The binder, an antibody Fv, covered a patch of helices, strands and loops on a haloacid dehalogenase-like hydrolase from Persicobacter, where hydrophobic side chains lay among charged ones. All structures and outcomes described here were computed, and none was confirmed by experiment.

Target sequence: MDSTTLVIFDLDNILPPSKYMQHFIPFAFGHKPSWSQDLFFLWKKKLYDFRLISENAYQRSLIKKYFKGINLFVLEEQCKRFFLKKSNLLFPENIRNKIKFHQLLDHQIIFISSLPKNLLYFWCREQSGLILANELEEKNELLTGNLKYNSLDDTLQMHWIKQKITPEYYSEVIVYSDKKENSKEWITYRRP

Starting design: VH: QVQLVQSGAEVRKPGASVKVSCKASGDTFNRYGTSWVRQAPGQGLEWMGGIVPGFDEINYAQAFQGRVTITANESTSTAYMELSSLRSEDTAIYYCARDNISREVLDYWGAGTLVTVSS VL: DIQMTQSPSTLSASIGDRVTITCRASEGNTFNLAWYQQKPGKAPKLLIYKAFSLHSGAPSRFSGSGSGTDFTLTISSLQPDDFATYYCQQALGGSFTFGGGTKLEIK

Folding the sequences together gives this model.
């Protein structure tokens, strides 16, 4: 069967970036001796939980604190290990079932996220899907603690879709997102 | 139907580079990836790397990291593989193949490009 | 990187025989194993994807089975056209790995 259906999952609406980071940071850095006294992680989490900082600000603060100065290849190894041991369990079962349904139909699957690509890459490819996401800034193989793109809001995501995907090659496009627009002739928005 | 047309045979001396092209026919180039697989005389298949141009995704096999460069031109639906610092052991047939990402297989193959490295 | 071990490396069989070829991955928990057929001087052709799904145009006498790290390609009744070399292939994270191949020869 020739698949002409494209399926897009907006991962930010499925699992907020902050929740993903809250699991990843302790996994990757919790073995260090100073972790038991890490007040930064606890304090930033409380600020986020009480909605005193935004999702974007929280995510960026964690990346700057924990990723700065880390060798890129070391981080990627941690991402692979996190994928193997933890990451699949973070995604709701109903979402995993929807992914499986589209896999059985041989639909092309694309994931969109504001997280750095490295954190989600292995999970997305295990789902036989491609990913459009933010990137970590690096210099001489060391992470700077900054994201390459200043914002991955709705405008940037639409820009990526238009530049990276040629929708005219698909007879149907399905988008799973809470940021849904009204469905159009060949684009259908669905709740996650 | 999907067809992958590769550039013609090449002869090179040790130390040189070679660049092989693979043009995809039809409108499927941007929906799929392109992989490169080589086969030395009497030997098995060896995956070298692949590219998914629309997603800026490039992967290289560890054995070729640093020597192989894979690129693509979306407007011409053409992928390229360049292998540098050639040695006699690089004499092989080089295939391009379409990566059907949803099935994680190479479902259509080019006819191959013979690259001969001799002094 | 995943390592794939095929056995046997060479197999002799007669027309009409039931033939099995095995492939073992160094790491488990994969379902994305494919089988390819290659005849001399020609590019490989896909036979089986996702361990047991028959590719369009492949003869129904070919079937795949297995899971985890151990996979089998079966030819139920060998035909003259089936004498070829067979490769298994696995993918992880956008990278591919081929087995060493099994040459199926006429007995």

Numbering is sequential along each chain. Binder residues are marked HC (heavy chain) or LC (light chain), and unmarked residues belong to the target.

The first step combined HC D to E at position 27, HC F to L at 55, LC N to D at 32 and LC G to N at 93. HC F55, in CDR-H2, had rested on I110, L130 and L132, and the LC G93 backbone had hydrogen-bonded to Y121. HC D27 and LC N32 had only grazed the target. After these mutations, the binder was predicted to hold on far more loosely than the starting design. No reliable pose emerged, so poorer filling of the hydrophobic patch was only one possible cause.

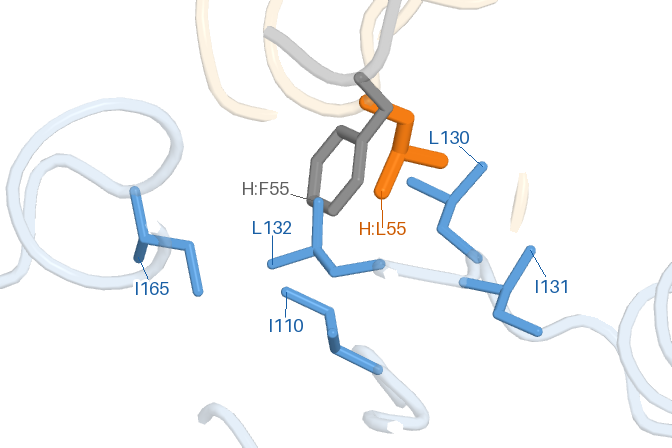
HC F to L at 55, overlaid on the earlier pose near I110, L130 and L132, with the old side chain gray, the new one orange and target residues blue. Here and below, any dashes link polar atoms that lie close in one sampled model; only those that persist from model to model count as bonds in the text.

The second step changed HC V to I at position 52, a CDR-H2 residue lying against L130. This variant's computed binding was on par with that of the running best, still the starting design. Isoleucine kept the same contact, and its extra carbon apparently added little.

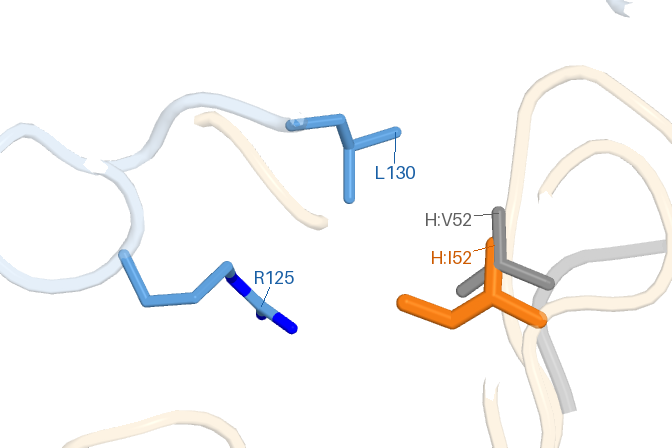
HC V to I at 52, with R125 and L130.

The third step made HC R to Y at position 31, HC E to D at 57, HC R to Y at 103 and LC G to R at 94. HC R31 had hydrogen-bonded to S3 and Q108 and leaned on Y169 and Y170. HC E57 had engaged Y121 and R125, HC R103 had paired with D106, and LC G94 had skimmed Y121 and R125. When these mutations were introduced, predicted binding declined sharply. The pose was uncertain, perhaps because several polar anchors were disturbed together.

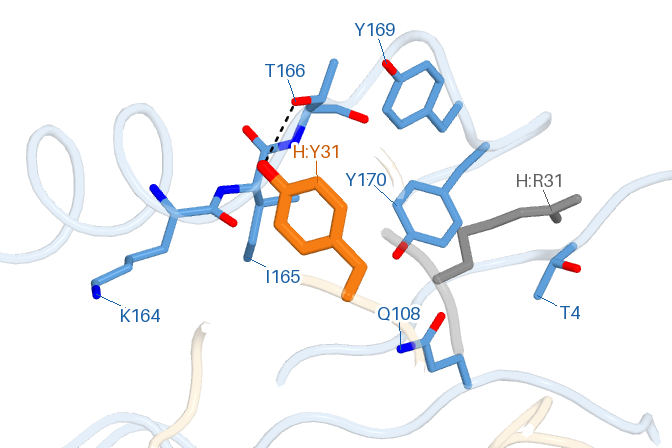
HC R to Y at 31, with Q108, Y169 and Y170.

The fourth step changed LC G to L at position 93 in CDR-L3, where the backbone had bonded to Y121. The binder was then predicted to hold on more tightly, and became the running best. Leucine lay against F83, F122, R125 and E126, probably burying enough nonpolar surface to outweigh the lost hydrogen bond.

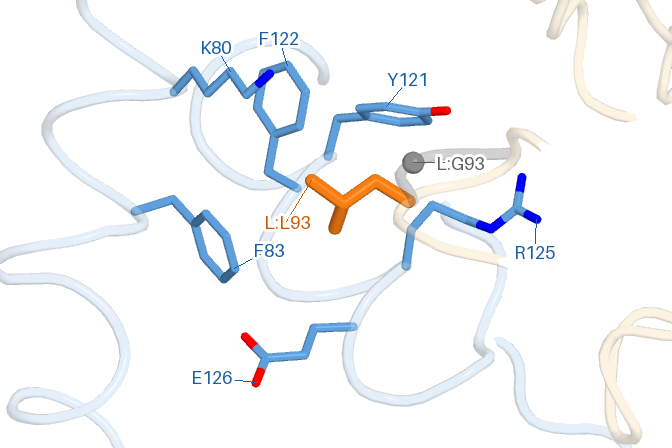
LC G to L at 93, with F83, Y121, F122, R125 and E126.

The fifth step altered CDR-H3 with HC S to A at position 102 and HC E to R at 104. The serine had made only glancing contacts, and the glutamate had hydrogen-bonded to S128. Computed binding was stronger than that of the running best, and both mutations were kept. Alanine remained marginal, while arginine bonded to S128 and the E126 backbone. A positive charge may have suited the vicinity of E126, although neither mutation was tested alone.

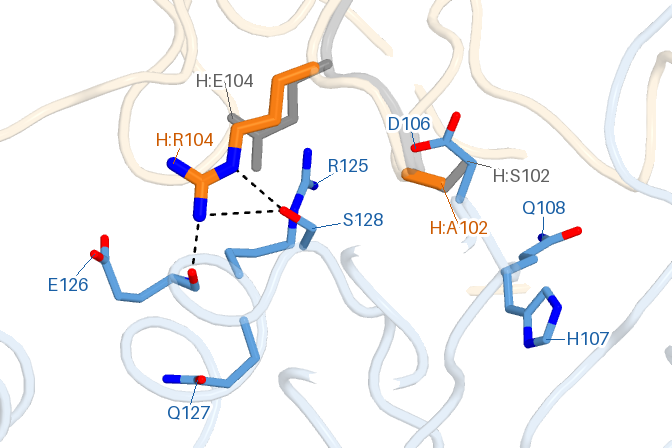
HC S to A at 102 and HC E to R at 104, with D106, E126 and S128.

The sixth step reverted LC L to G at position 93, removing the side chain that touched F83, F122 and E126. Predicted binding held steady, and the running best retained leucine. Glycine made little contact, but HC A102 and HC R104 gained hydrogen bonds to S128 and the R125 backbone. These may have made leucine dispensable in this background.

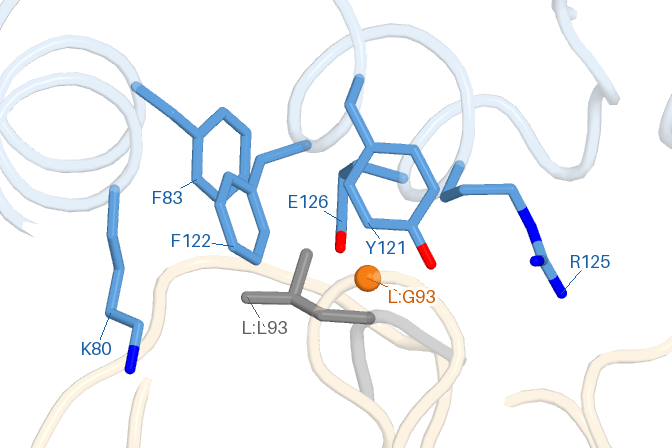
LC L to G at 93, with F83, F122 and E126.

The seventh step paired LC L to D at position 93 with LC G to S at 94. The leucine had covered F83, F122 and E126, and the glycine had brushed R125. The binder was expected to hold on more loosely than the running best. Serine bonded to Y121 as HC E57 lost its own bond there, and aspartate scarcely reached the target. Since glycine had been tolerated at LC 93, an acid near aromatic rings and E126 seemed a likelier liability than lost bulk.

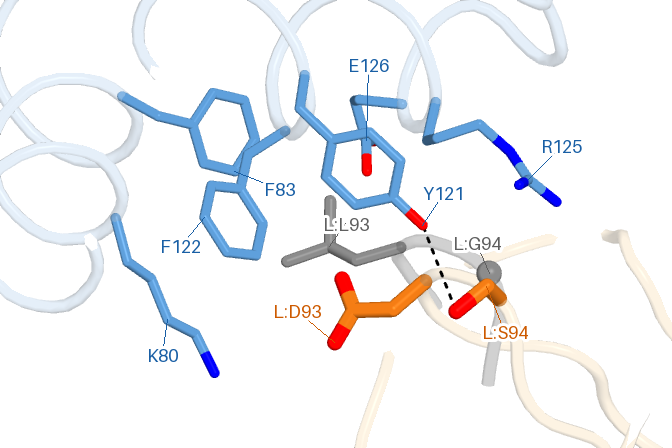
LC L to D at 93 and LC G to S at 94, with F83, Y121, F122 and E126.

The eighth step made HC D to Y at position 56 and LC S to D at 56. The HC aspartate had sat near the like-charged E135, and the LC serine had grazed M1. Modelled binding was on par with the running best, which was retained. Tyrosine reached L156 and Q157, and the new aspartate bonded to the M1 backbone. Losses elsewhere, including HC F55 against L132, may have cancelled these gains.

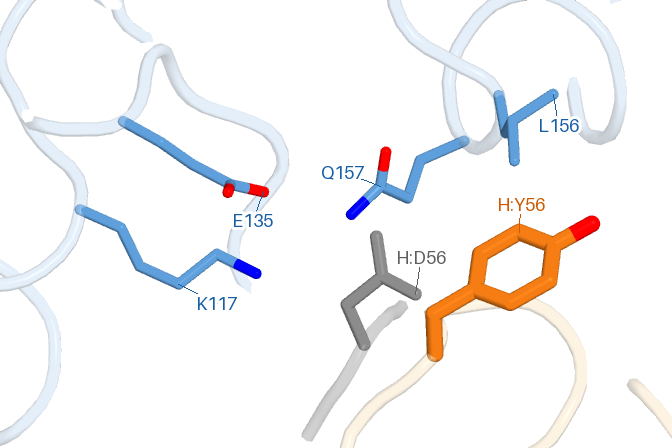
HC D to Y at 56, with E135, L156 and Q157.

The ninth step changed HC N to S at position 30, a CDR-H1 site without a stable target contact. Predicted binding held steady, and the mutation was not kept. Serine also found no partner, which probably explained the indifference.

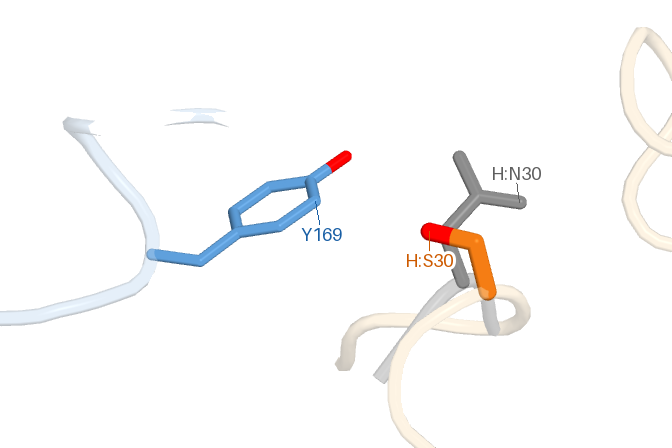
HC N to S at 30, with Y169.

The tenth step combined HC Y to H at position 32, HC I to V at 101, LC N to L at 32 and LC L to G at 93. HC Y32 had bonded to D2, HC I101 had touched L130, LC N32 had lacked a steady partner, and LC L93 had covered F83, F122 and E126. The binder was predicted to hold on more tightly, and all four mutations entered the running best. Histidine and valine kept their partners, and glycine again made little contact. LC L32 now lay against E126, while HC R103 and HC R104 bonded to the backbones of M1 and R125. The new CDR-L1 packing plausibly helped, but its contribution was not isolated.

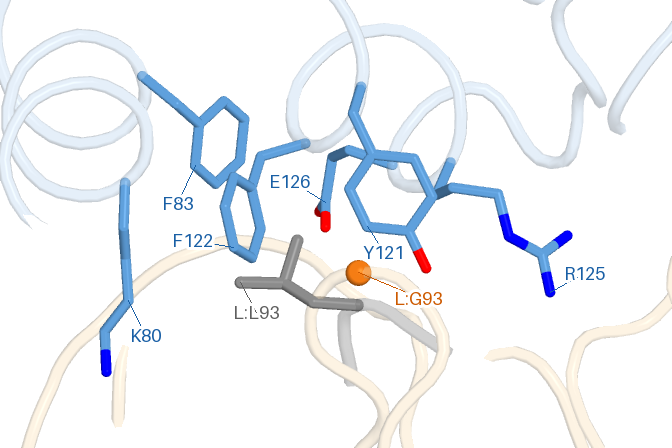
LC L to G at 93, with F83, Y121, F122 and E126.

The eleventh step made HC V to L at position 52, HC D to E at 99, HC R to K at 103 and LC Y to D at 49. HC V52 had touched L130 and HC D99 had grazed R125, while HC R103 and the framework residue LC Y49 had both engaged D106. Computed binding was comparable to that of the running best, which stayed in place. Leucine drew back from L130, lysine touched D106 without a salt bridge, and LC D49 brought a like charge close to it. A new salt bridge from HC E99 to R125, replacing that of HC E57, did not fully explain this tolerance.

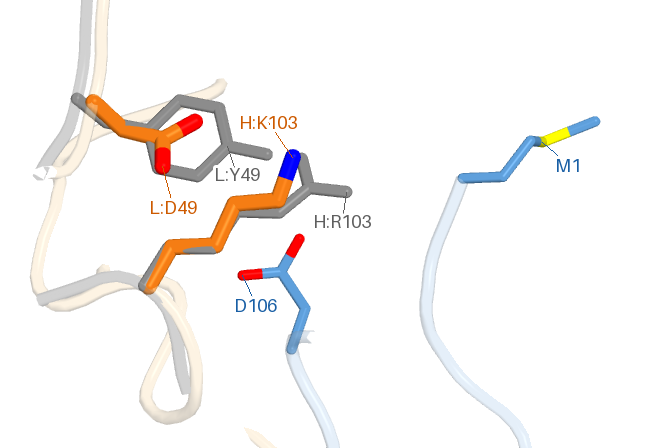
HC R to K at 103 and LC Y to D at 49, with M1 and D106.

The twelfth step introduced HC R to Y at position 98, HC R to S at 103, LC L to H at 32 and LC G to S at 94. The arginines had formed salt bridges with D2 and D106, respectively, the leucine had rested on E126, and the glycine backbone had bonded to Y121. Predicted binding declined steeply. Tyrosine found no partner and histidine made little contact, although HC S103 hydrogen-bonded to D106 and LC S94 touched Y121 and R125. Removing two positive charges facing target acids was a likely contributor.

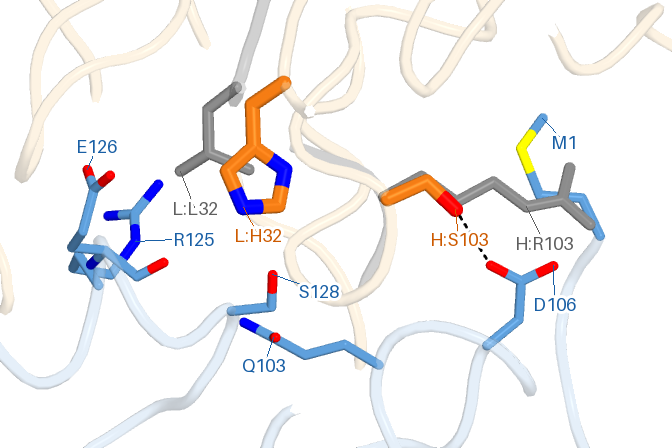
HC R to S at 103 and LC L to H at 32, with M1, D106 and E126.

The thirteenth step reverted HC R to E at position 104 and LC L to N at 32. The arginine had touched S128 and bonded to the R125 backbone, and the leucine had lain against E126. The binder was predicted to hold on far more loosely than the running best. Glutamate bonded to S128, asparagine merely skimmed it, and LC T30 lost its hydrogen bond to E126. At least one of the replaced residues therefore appeared important for gripping this stretch.

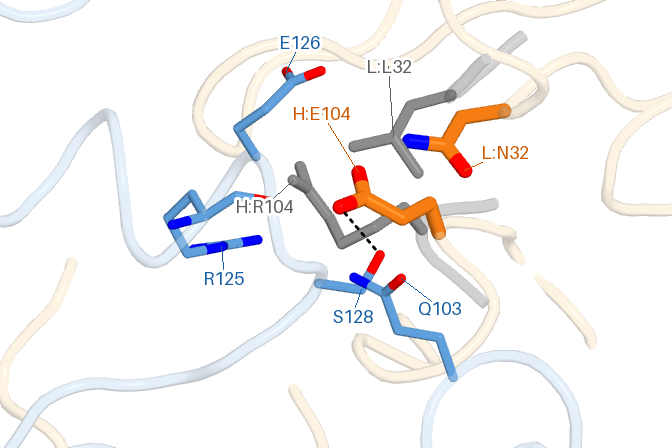
HC R to E at 104 and LC L to N at 32, with R125, E126 and S128.

The fourteenth step made HC E to G at position 57, with LC L to N at 92, G to D at 93 and G to N at 94. HC E57 had engaged Y121 and R125, LC L92 had rested on F83, and the glycines had lain by Y121. Modelled binding was much weaker than that of the running best. LC D93 and LC N94 formed backbone hydrogen bonds to E126, but the F83 contact and the salt bridges to R125 and K164 disappeared. The new polar contacts apparently could not repay those losses.

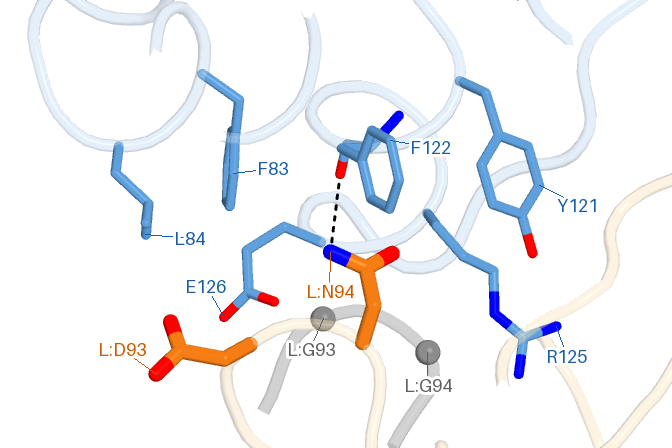
LC G to D at 93 and G to N at 94, with the old binder overlaid on the new pose near F122, R125 and E126.

The fifteenth step changed LC T to I at position 30, a CDR-L1 residue hydrogen-bonded to E126. Predicted binding held steady, and threonine was retained. Isoleucine reached L84 and the LC F31 backbone bonded to E126, which seemed an even exchange.

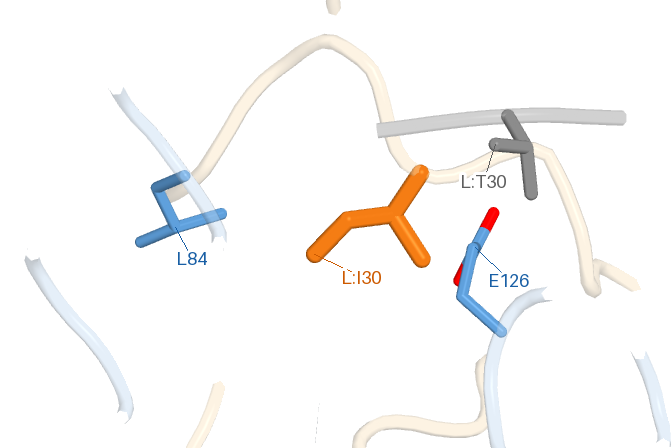
LC T to I at 30, with L84 and E126.

The best design came from the tenth step and was predicted to bind far better than the start. It carried HC H32, V101, A102 and R104 and LC L32, with LC 93 returned to glycine.

Final design: VH: QVQLVQSGAEVRKPGASVKVSCKASGDTFNRHGTSWVRQAPGQGLEWMGGIVPGFDEINYAQAFQGRVTITANESTSTAYMELSSLRSEDTAIYYCARDNVARRVLDYWGAGTLVTVSS VL: DIQMTQSPSTLSASIGDRVTITCRASEGNTFLLAWYQQKPGKAPKLLIYKAFSLHSGAPSRFSGSGSGTDFTLTISSLQPDDFATYYCQQALGGSFTFGGGTKLEIK

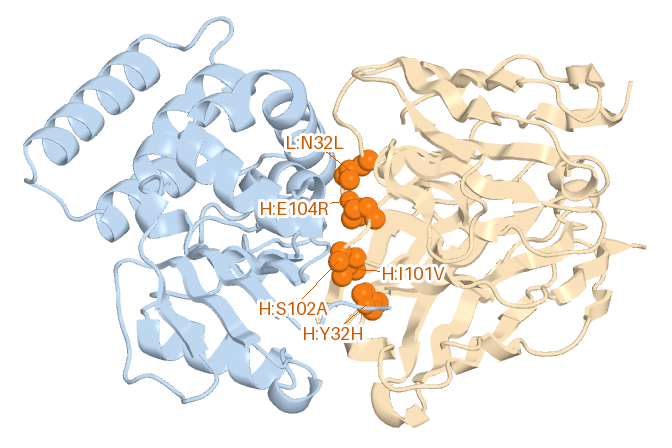
The final complex, with the target pale blue, the binder pale orange and side chains differing from the start as orange spheres.

Overall, the predictions favored hydrophobic cover for I110, L130 and L132 from HC F55, V52 and V101, and for F83 from LC L92. Around these, the preferred design set bases against D2 and D106 (HC R98, HC R103, LC K50) and acids against R125 and K164 (HC E57, HC D56). The stretch from R125 to S128 was best served by arginine at HC 104 together with leucine at LC 32. HC 30, HC 52, HC 56 and LC 30 tolerated the replacements tried, and LC 93 accepted leucine or glycine. The predictions disfavored variants with aspartate at LC 93, an uncharged residue at HC 103, a shortened side chain at HC 57 or any replacement of LC G94, although each was tested only alongside other mutations.